# A minibinder against a Bacillaceae anti-sigma factor antagonist

An arginine stands out from one helix of this target, an anti-sigma factor antagonist from Bacillaceae. A glutamate and a lysine lie close by, and beside these charges runs a largely hydrophobic surface, the site addressed by an 84-residue minibinder. All structures and effects on binding described here came from computation, not from measurement.

Target sequence: MSLTIDMLKEGSQMTLYVKGVLDISTTKILDQTLEEIGNIDQLVVDLEGLEFIDSTGVGSIINAIRLSEKQKCKLKLQGMNPMIHDIFDTLGVYYILETVQKEIV

Starting binder: SEEEEEEDEAEFARLFDELEQENEAVADEFVSYMAAGDIDGLLDIASRARPRNILKLIRLLGIYLKRGGPRFFARFLRRFRRRR

Co-folded model of the target and the binder:
């Protein structure tokens, strides 16, 4: 199992289509991609193709939130299937994201 | 929502006790950031935590932010004695 990230830049918006497995063996791929984006106003992380996520993978999503706050870039998470949505909701990931993003406005 | 608040606080206390027992140094660092309201520091700890602590730290952070941040933490300290 591996992770593939397809990037789509539309003006000052970058969309990352994350496909496959996000776990301890693959989180480096996402973290490195996040460091390479450059100056953009909005980052969209699309998880529709995400098949599996473990604790380390969730940590990498938190890292995306942290980097968006530091870079003053708006971050959107989308495409979560019901399992991933439940994980994020239970942990409070959406509250974390909302709080950080209010400071970027 | 009063019932939800009580459930969140109980969960926070339980998770924090577990974190403290597992890794006092990480718990102390997390305390420092929570007391200061340092969201960047909290995000940094949660994002780089060891696999066994990641979800716990994320959930603790989620409750902390949901319940009022530093004000919530001040209430937590008054209700639950620190061991140090």
């Amino acid at each position: 199992m591996s992770l593939t990230i397809d990037m789509l830049k539309e003006g000052s918006q970058m969309t990352l289509y994350v496909k496959g497995v996000l776990d301890i063996s693959t989180t480096k791929i996402l973290d490195q991609t996040l460091e390479e984006i450059g100056n953009i106003d909005q980052l969209v992380v699309d998880l529709e193709g995400l098949e599996f996520i473990d604790s380390t993978g969730v940590g990498s999503i938190i890292n995306a939130i942290r980097l968006s706050e530091k870079q003053k870039c708006k971050l959107k998470l989308q495409g979560m299937n019901p399992m991933i949505h439940d994980i994020f909701d239970t942990l409070g990931v959406y509250y974390i994201l909302e709080t950080v993003q209010k400071e970027i406005v | 929502s009063e019932e939800e608040e009580e459930e969140d606080e109980a969960e926070f206390a339980r998770l924090f006790d577990e974190l403290e027992q597992e890794n006092e140094a990480v718990a102390d660092e997390f305390v420092s950031y929570m007391a200061a309201g340092d969201i960047d520091g909290l995000l940094d700890i949660a994002s780089r935590a060891r696999p066994r602590n990641i979800l716990k730290l994320i959930r603790l952070l989620g409750i902390y932010l949901k319940r009022g941040g530093p004000r919530f933490f001040a209430r937590f300290l008054r209700r639950f004695r620190r061991r140090r």

The starting binder used its third and fourth helices. Helix 3 lay against the target's Ile62, Asn63 and Arg66, while helix 4 ran from the target's Ser55 past Val58 and Leu91 to Tyr95, Ile96 and Thr99. Each round made replacements in the best binder so far, called the reference, and was judged against it.

## The polar face of helix 3

Round 1 changed aspartate 40 to glutamate, aspartate 44 to glutamate and serine 47 to lysine, and the variant scored below the reference. In the starting binder, Asp40 sat near the like charge of the target's Glu69, Asp44 lay against Arg66, and Ser47 met Ile62 and Asn63.

The variant settled in a different pose. Its Glu40 lay against the target's Ser55 and Leu91, Glu44 had no lasting partner, and Lys47 touched Gly92 and hydrogen-bonded to the backbone of Thr90. The three longer side chains may not have fitted the original arrangement, and they were dropped.

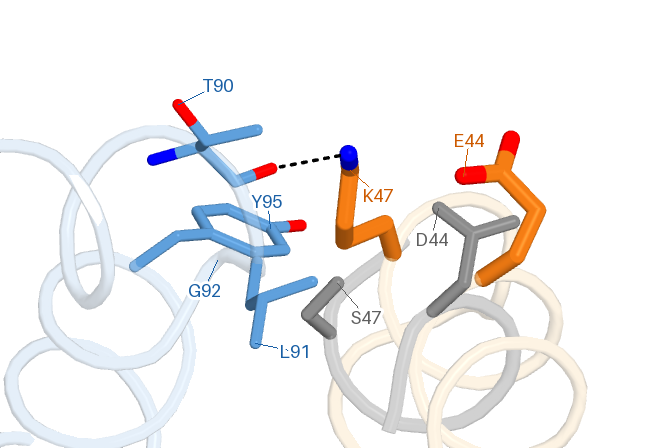
Serine 47 to lysine and aspartate 44 to glutamate, with the old binder laid onto the new pose, old side chains in gray, new ones in orange, and the target's Thr90, Leu91, Gly92 and Tyr95 in blue. In every panel, a dashed line is a polar contact in that particular model; a bond that most other predictions lack is treated as absent in the text.

## Helix 4 beside the target's Ile96

In round 2, leucine 65 to alanine was predicted to boost binding greatly. The binder's Leu65 had rested on the target's Ile96 and Thr99, whereas Ala65 kept Ile96 and met Tyr95 in place of Thr99. The leucine was probably too bulky here, and a lone methyl group may have let the helix sit more comfortably against the target. This variant became the reference.

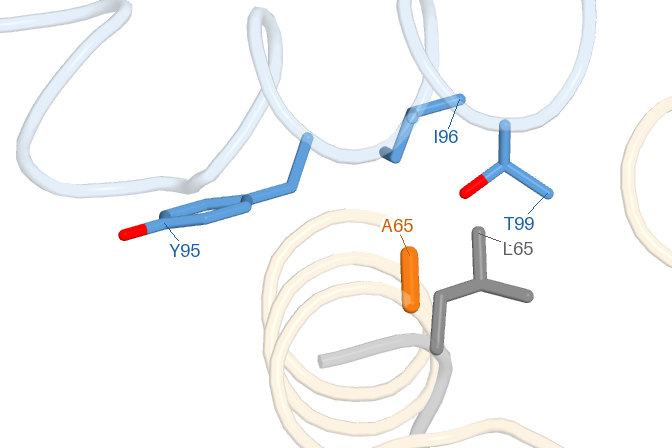
Leucine 65 to alanine, with the target's Tyr95, Ile96 and Thr99.

## Where helices 3 and 4 meet the target

Round 3 combined isoleucine 39 to tyrosine, aspartate 40 to arginine and leucine 61 to tyrosine, and predicted affinity fell sharply. In the reference, Ile39 only grazed the target's Val100 and Glu103, Asp40 was near Glu69, and Leu61 rested on Ile96. The variant could not be placed reliably, so its contacts were unknown. An arginine might have complemented Glu69, but it also brought positive charge toward the target's Arg66 and Lys70, and the two aromatic rings may have lacked room. None of the three was kept.

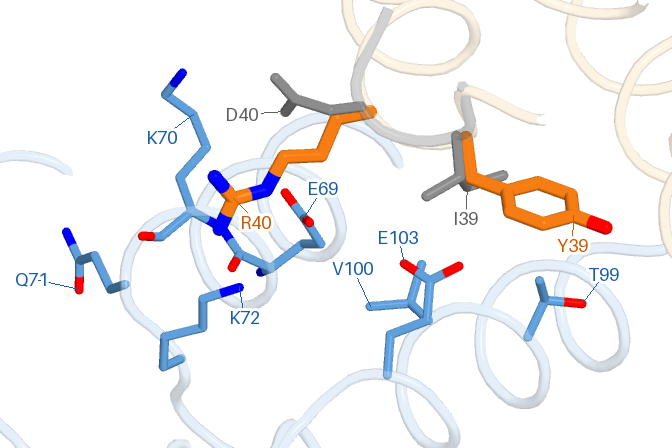
Isoleucine 39 to tyrosine and aspartate 40 to arginine, laid onto the earlier pose, near the target's Glu69, Lys70, Val100 and Glu103.

Isoleucine 39 to leucine and leucine 43 to histidine, in round 4, were predicted to be strongly deleterious. The binder's Leu43 had lain against the target's Ile65 and Arg66, whose long aliphatic stem makes a reasonable partner for a hydrophobic side chain. No dependable pose emerged. A polar ring at 43 was the likelier cause, since Ile39 was peripheral, but the two were not tested apart. Both were discarded.

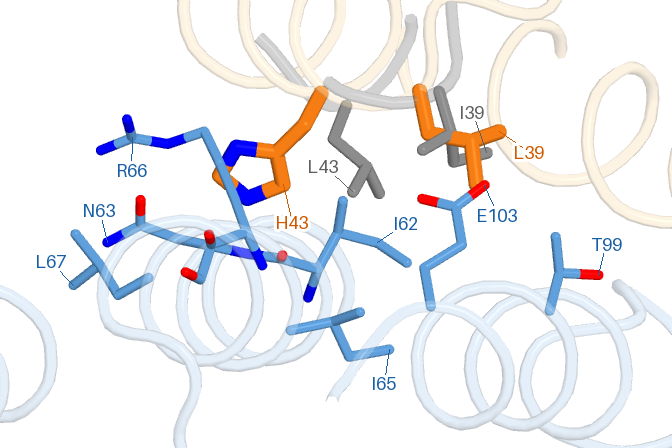
Leucine 43 to histidine and isoleucine 39 to leucine, laid onto the earlier pose, with target residues including Ile65, Arg66 and Glu103.

Round 5 made leucine 43 to arginine, alanine 46 to glutamine and leucine 61 to glutamate, giving what was expected to be a much weaker binder. Again the placement was too uncertain to read. The replacements put charges where leucines had covered the target's Ile65, Arg66 and Ile96, and enlarged a residue that had just brushed Ile62. Burying charge against hydrocarbon is costly, which could explain the result, and the reference stayed as it was.

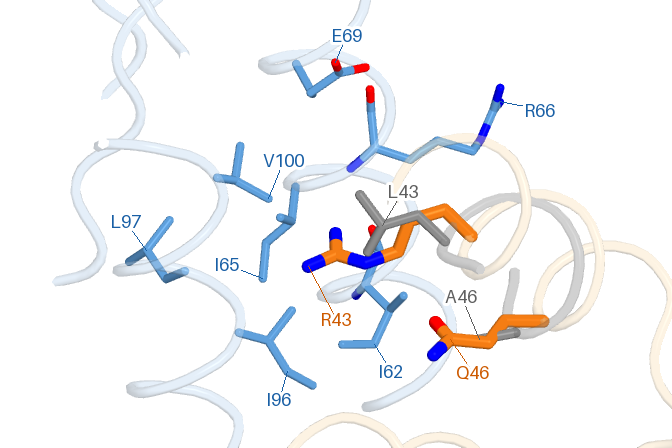
Leucine 43 to arginine and alanine 46 to glutamine, laid onto the earlier pose, with target residues including Ile62, Ile65, Arg66 and Glu69.

## Helix 4 across the hydrophobic patch

With isoleucine 58 to leucine and leucine 61 to isoleucine, round 6 scored far below the reference. The binder's Ile58 had touched the target's Val58, Ile62 and Leu91, but Leu58 no longer reached Leu91. Position 61 kept its contact with Ile96.

Helix 3 also shifted its contacts. The binder's Leu43 traded the target's Ile65 for Ile62, Ser47 lost Asn63, Ile39 gained Val100, and Asp40 formed a salt bridge with Arg66. Both replacements only moved a branch point, which suggested that shape mattered here as well as hydrophobicity. Neither was carried forward.

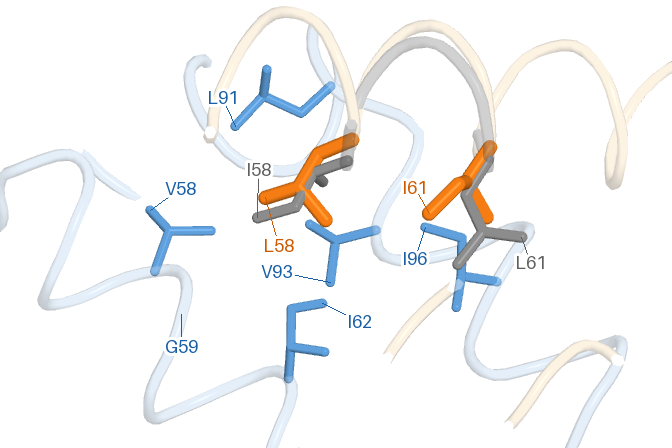
Isoleucine 58 to leucine and leucine 61 to isoleucine, with target residues including Val58, Ile62, Leu91 and Ile96.

Round 7 paired proline 51 to valine with arginine 59 to isoleucine, and was predicted to diminish binding severely. In the reference, Pro51 lightly touched the target's Ile24, Ser55 and Thr56, while Arg59 lay on Leu91 and hydrogen-bonded to the backbone of Thr90. The variant had no trustworthy pose. An isoleucine side chain cannot make that hydrogen bond, and losing the proline may have loosened the start of helix 4, though this round could not separate the effects. The pair was dropped.

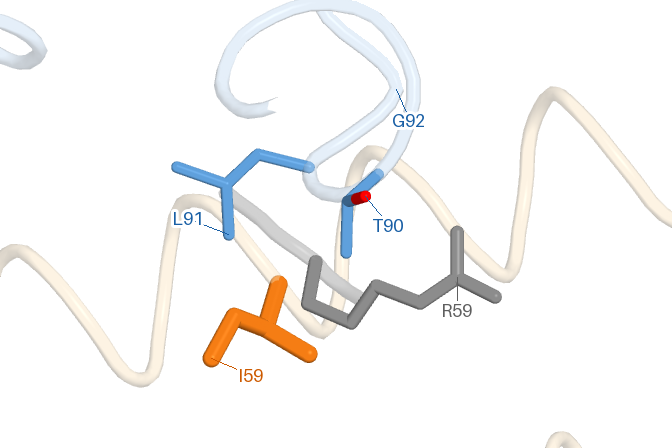
Arginine 59 to isoleucine, with the target's Thr90, Leu91 and Gly92.

Predicted affinity rose in round 8, which brought asparagine 53 to histidine and isoleucine 58 to valine. Neither residue at 53 made lasting contact with the target, and the binder's Val58 touched the same partners as Ile58: the target's Val58, Ile62 and Leu91. The contacts therefore did not explain the gain. Valine keeps the beta branch that leucine lacks while taking less room, which may have suited the patch, but His53 could also have contributed. Both entered the reference.

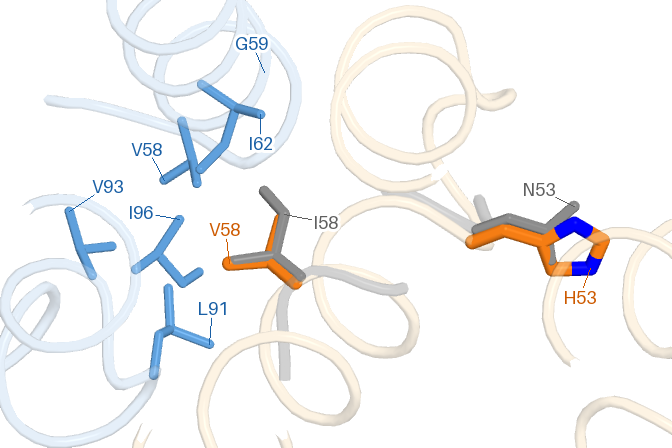
Isoleucine 58 to valine and asparagine 53 to histidine, with target residues including Val58, Ile62 and Leu91.

## Around the central patch

Round 9 introduced leucine 43 to tyrosine, proline 51 to valine and glycine 62 to methionine, and the set was predicted to be highly deleterious. No convincing pose was found. The binder's Gly62 had skimmed the target's Leu91, Gly92, Tyr95 and Ile96, so a methionine may have had nowhere to go. The variant also gave up the leucine against the target's Ile65 and Arg66 and the proline near Ser55. Any of these could have been responsible, and none was retained.

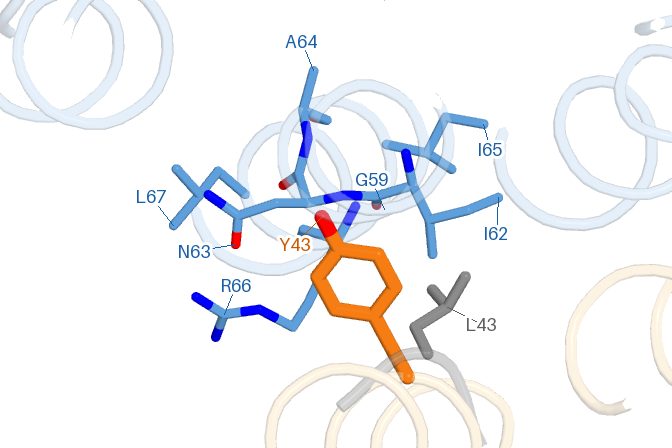
Leucine 43 to tyrosine, laid onto the earlier pose, with target residues including Ile62, Ile65 and Arg66.

In round 10, lysine 66 to threonine scored below the reference. The binder's Lys66 had lain against the target's Tyr95, which Thr66 hardly reached. A lysine can lay its methylene chain along an aromatic ring while leaving its charge in water, and threonine was probably too short to do the same. Lys66 stayed.

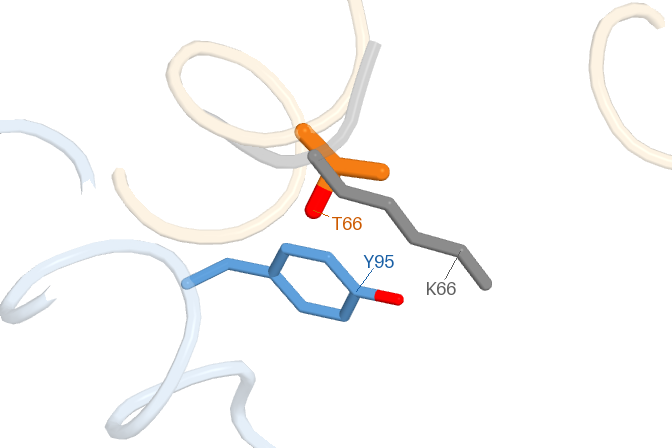
Lysine 66 to threonine, with the target's Tyr95.

## The charged rim and the binder's tail

Round 11 changed aspartate 40 to serine, arginine 81 to proline and arginine 84 to glutamine, and the result was expected to be a stronger binder. Where Asp40 had faced the like charge of the target's Glu69, Ser40 formed a hydrogen bond to it, and the binder's Leu43 now touched Glu69 as well. Positions 81 and 84, in the tail, had no lasting target contact before or after. Exchanging repulsion for a hydrogen bond was the most plausible explanation, although the serine was not tested alone. All three joined the reference.

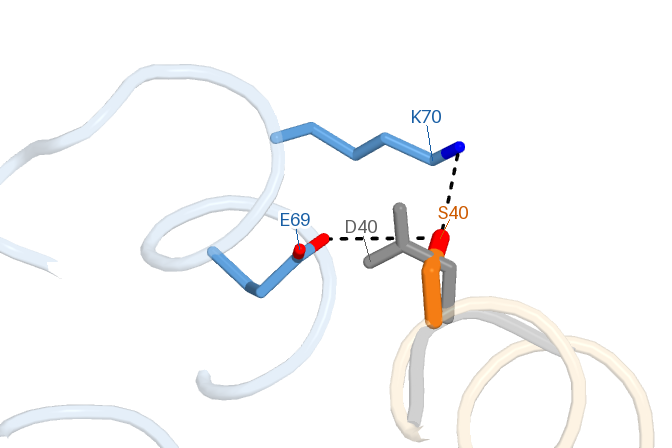
Aspartate 40 to serine, with the target's Glu69 and Lys70.

## The binder's outer surface

Glutamate 7 to alanine, glutamine 21 to arginine and arginine 52 to glutamine were together predicted to be neutral in round 12. None of these positions engaged the target in either design. The binder's Pro51 and Ile54 gained contact with the target's Thr56, to no evident benefit, and the reference was unchanged.

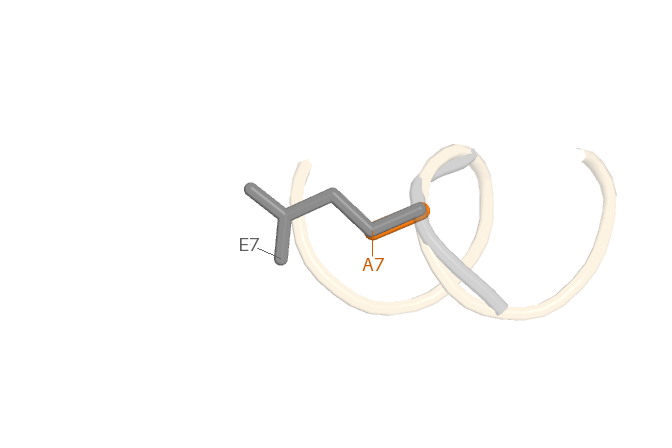
Glutamate 7 to alanine, with no target residue close enough to be drawn.

Round 13, with leucine 60 to methionine and arginine 67 to tyrosine, scored about level with the reference. Although both positions belonged to helix 4, neither held a contact with the target before or after, which probably explained the tolerance. They were not adopted.

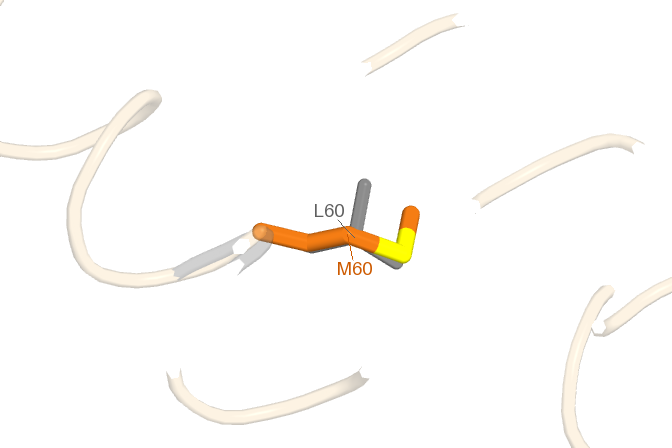
Leucine 60 to methionine, with no target residue close enough to be drawn.

## Helix 4 at the target's Thr90

Round 14 tested arginine 59 to isoleucine alone, and predicted affinity fell steeply. The binder's Ile59 still lay on the target's Leu91, but the hydrogen bond to the Thr90 backbone was gone. A new salt bridge between the binder's Asp44 and the target's Arg66 did not make up the difference.

This position apparently needed both parts of arginine, the stem to cover Leu91 and the polar tip to reach the backbone. The same replacement may account for much of the result in round 7. Arg59 was kept.

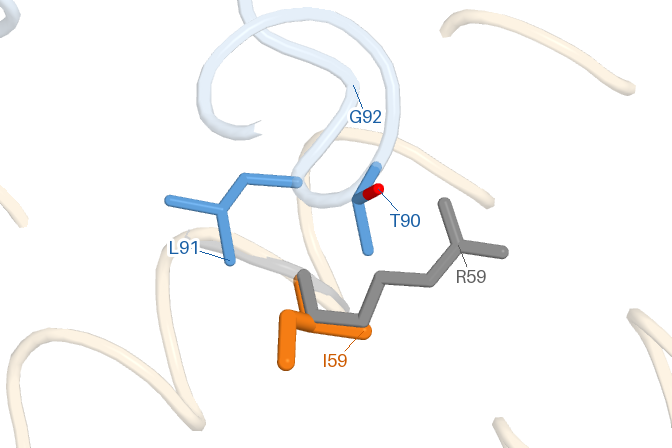
Arginine 59 to isoleucine, with the target's Thr90, Leu91 and Gly92.

## The termini and helix 2

In round 15, glutamate 2 to alanine and arginine 83 to phenylalanine left predicted affinity about the same. Both sat near the ends of the binder, with no steady partner on the target in either form. The binder's Pro51 and Ile54 again picked up the target's Thr56, and the replacements were not kept.

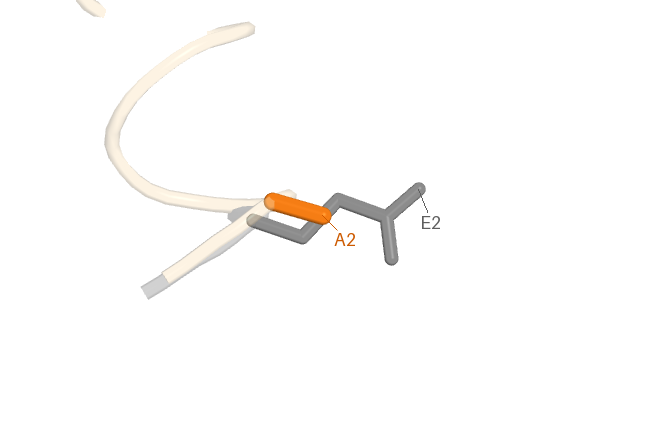
Glutamate 2 to alanine, with no target residue close enough to be drawn.

Alanine 25 to proline, in round 16, was predicted to be neutral. Proline often disrupts helices, but this position in helix 2 had no target contact with either residue. The same contacts with the target's Thr56 appeared without a benefit, and the reference stood.

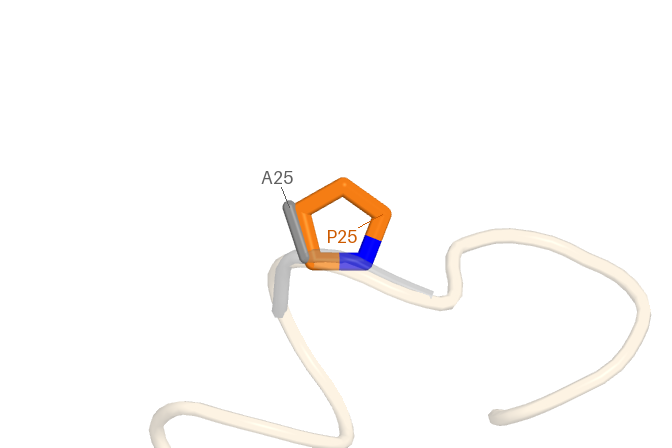
Alanine 25 to proline, with no target residue close enough to be drawn.

## The interface as a whole

The best design was the reference from round 11, which scored far above the starting binder and had a confidently predicted interface. It differed from the start at Ser40, His53, Val58, Ala65, Pro81 and Gln84.

Final binder: SEEEEEEDEAEFARLFDELEQENEAVADEFVSYMAAGDISGLLDIASRARPRHILKLVRLLGIYAKRGGPRFFARFLRRFPRRQ

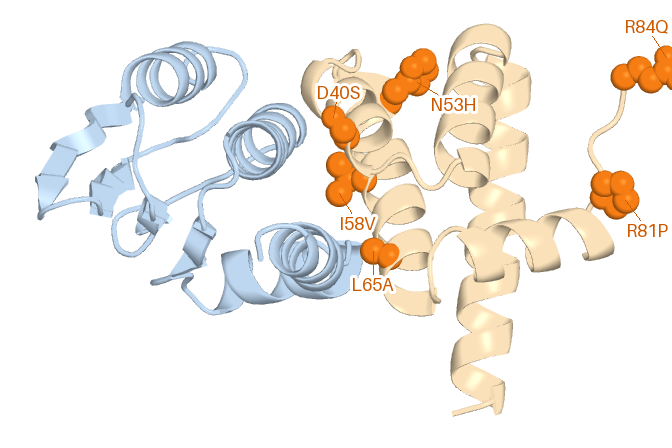
The final complex, with the target in pale blue, the binder in pale orange and the side chains that differ from the start as orange spheres.

The predictions favored closely fitted aliphatic side chains on helix 4. The binder's Leu55, Val58 and Leu61 covered the target's Val58, Ile62, Leu91 and Ile96, while Pro51 and Ile54 met Ser55, the proline through a backbone hydrogen bond. The clearest preferences, each from a single replacement, were a small residue at binder position 65 against Tyr95 and Ile96, an arginine at 59 reaching the Thr90 backbone, and a long side chain such as lysine at 66 along Tyr95.

On helix 3, the favored design had a small, neutral hydrogen-bond donor at 40 facing the target's Glu69, a leucine at 43 against Ile65 and Arg66, and a serine at 47 beside Ile62 and Asn63. These preferences were less certain because they came from combined replacements.

The predictions argued against bulk at binder position 65, a purely hydrophobic residue at 59 and a short one at 66. More tentatively, they disfavored an acid at 40, charged or aromatic residues at 43 and 61, exchanging leucine and isoleucine at 58 and 61, and replacing Pro51 or Gly62. Extra salt bridges to the target's Arg66 did not compensate in the models for disturbed contacts along helix 4.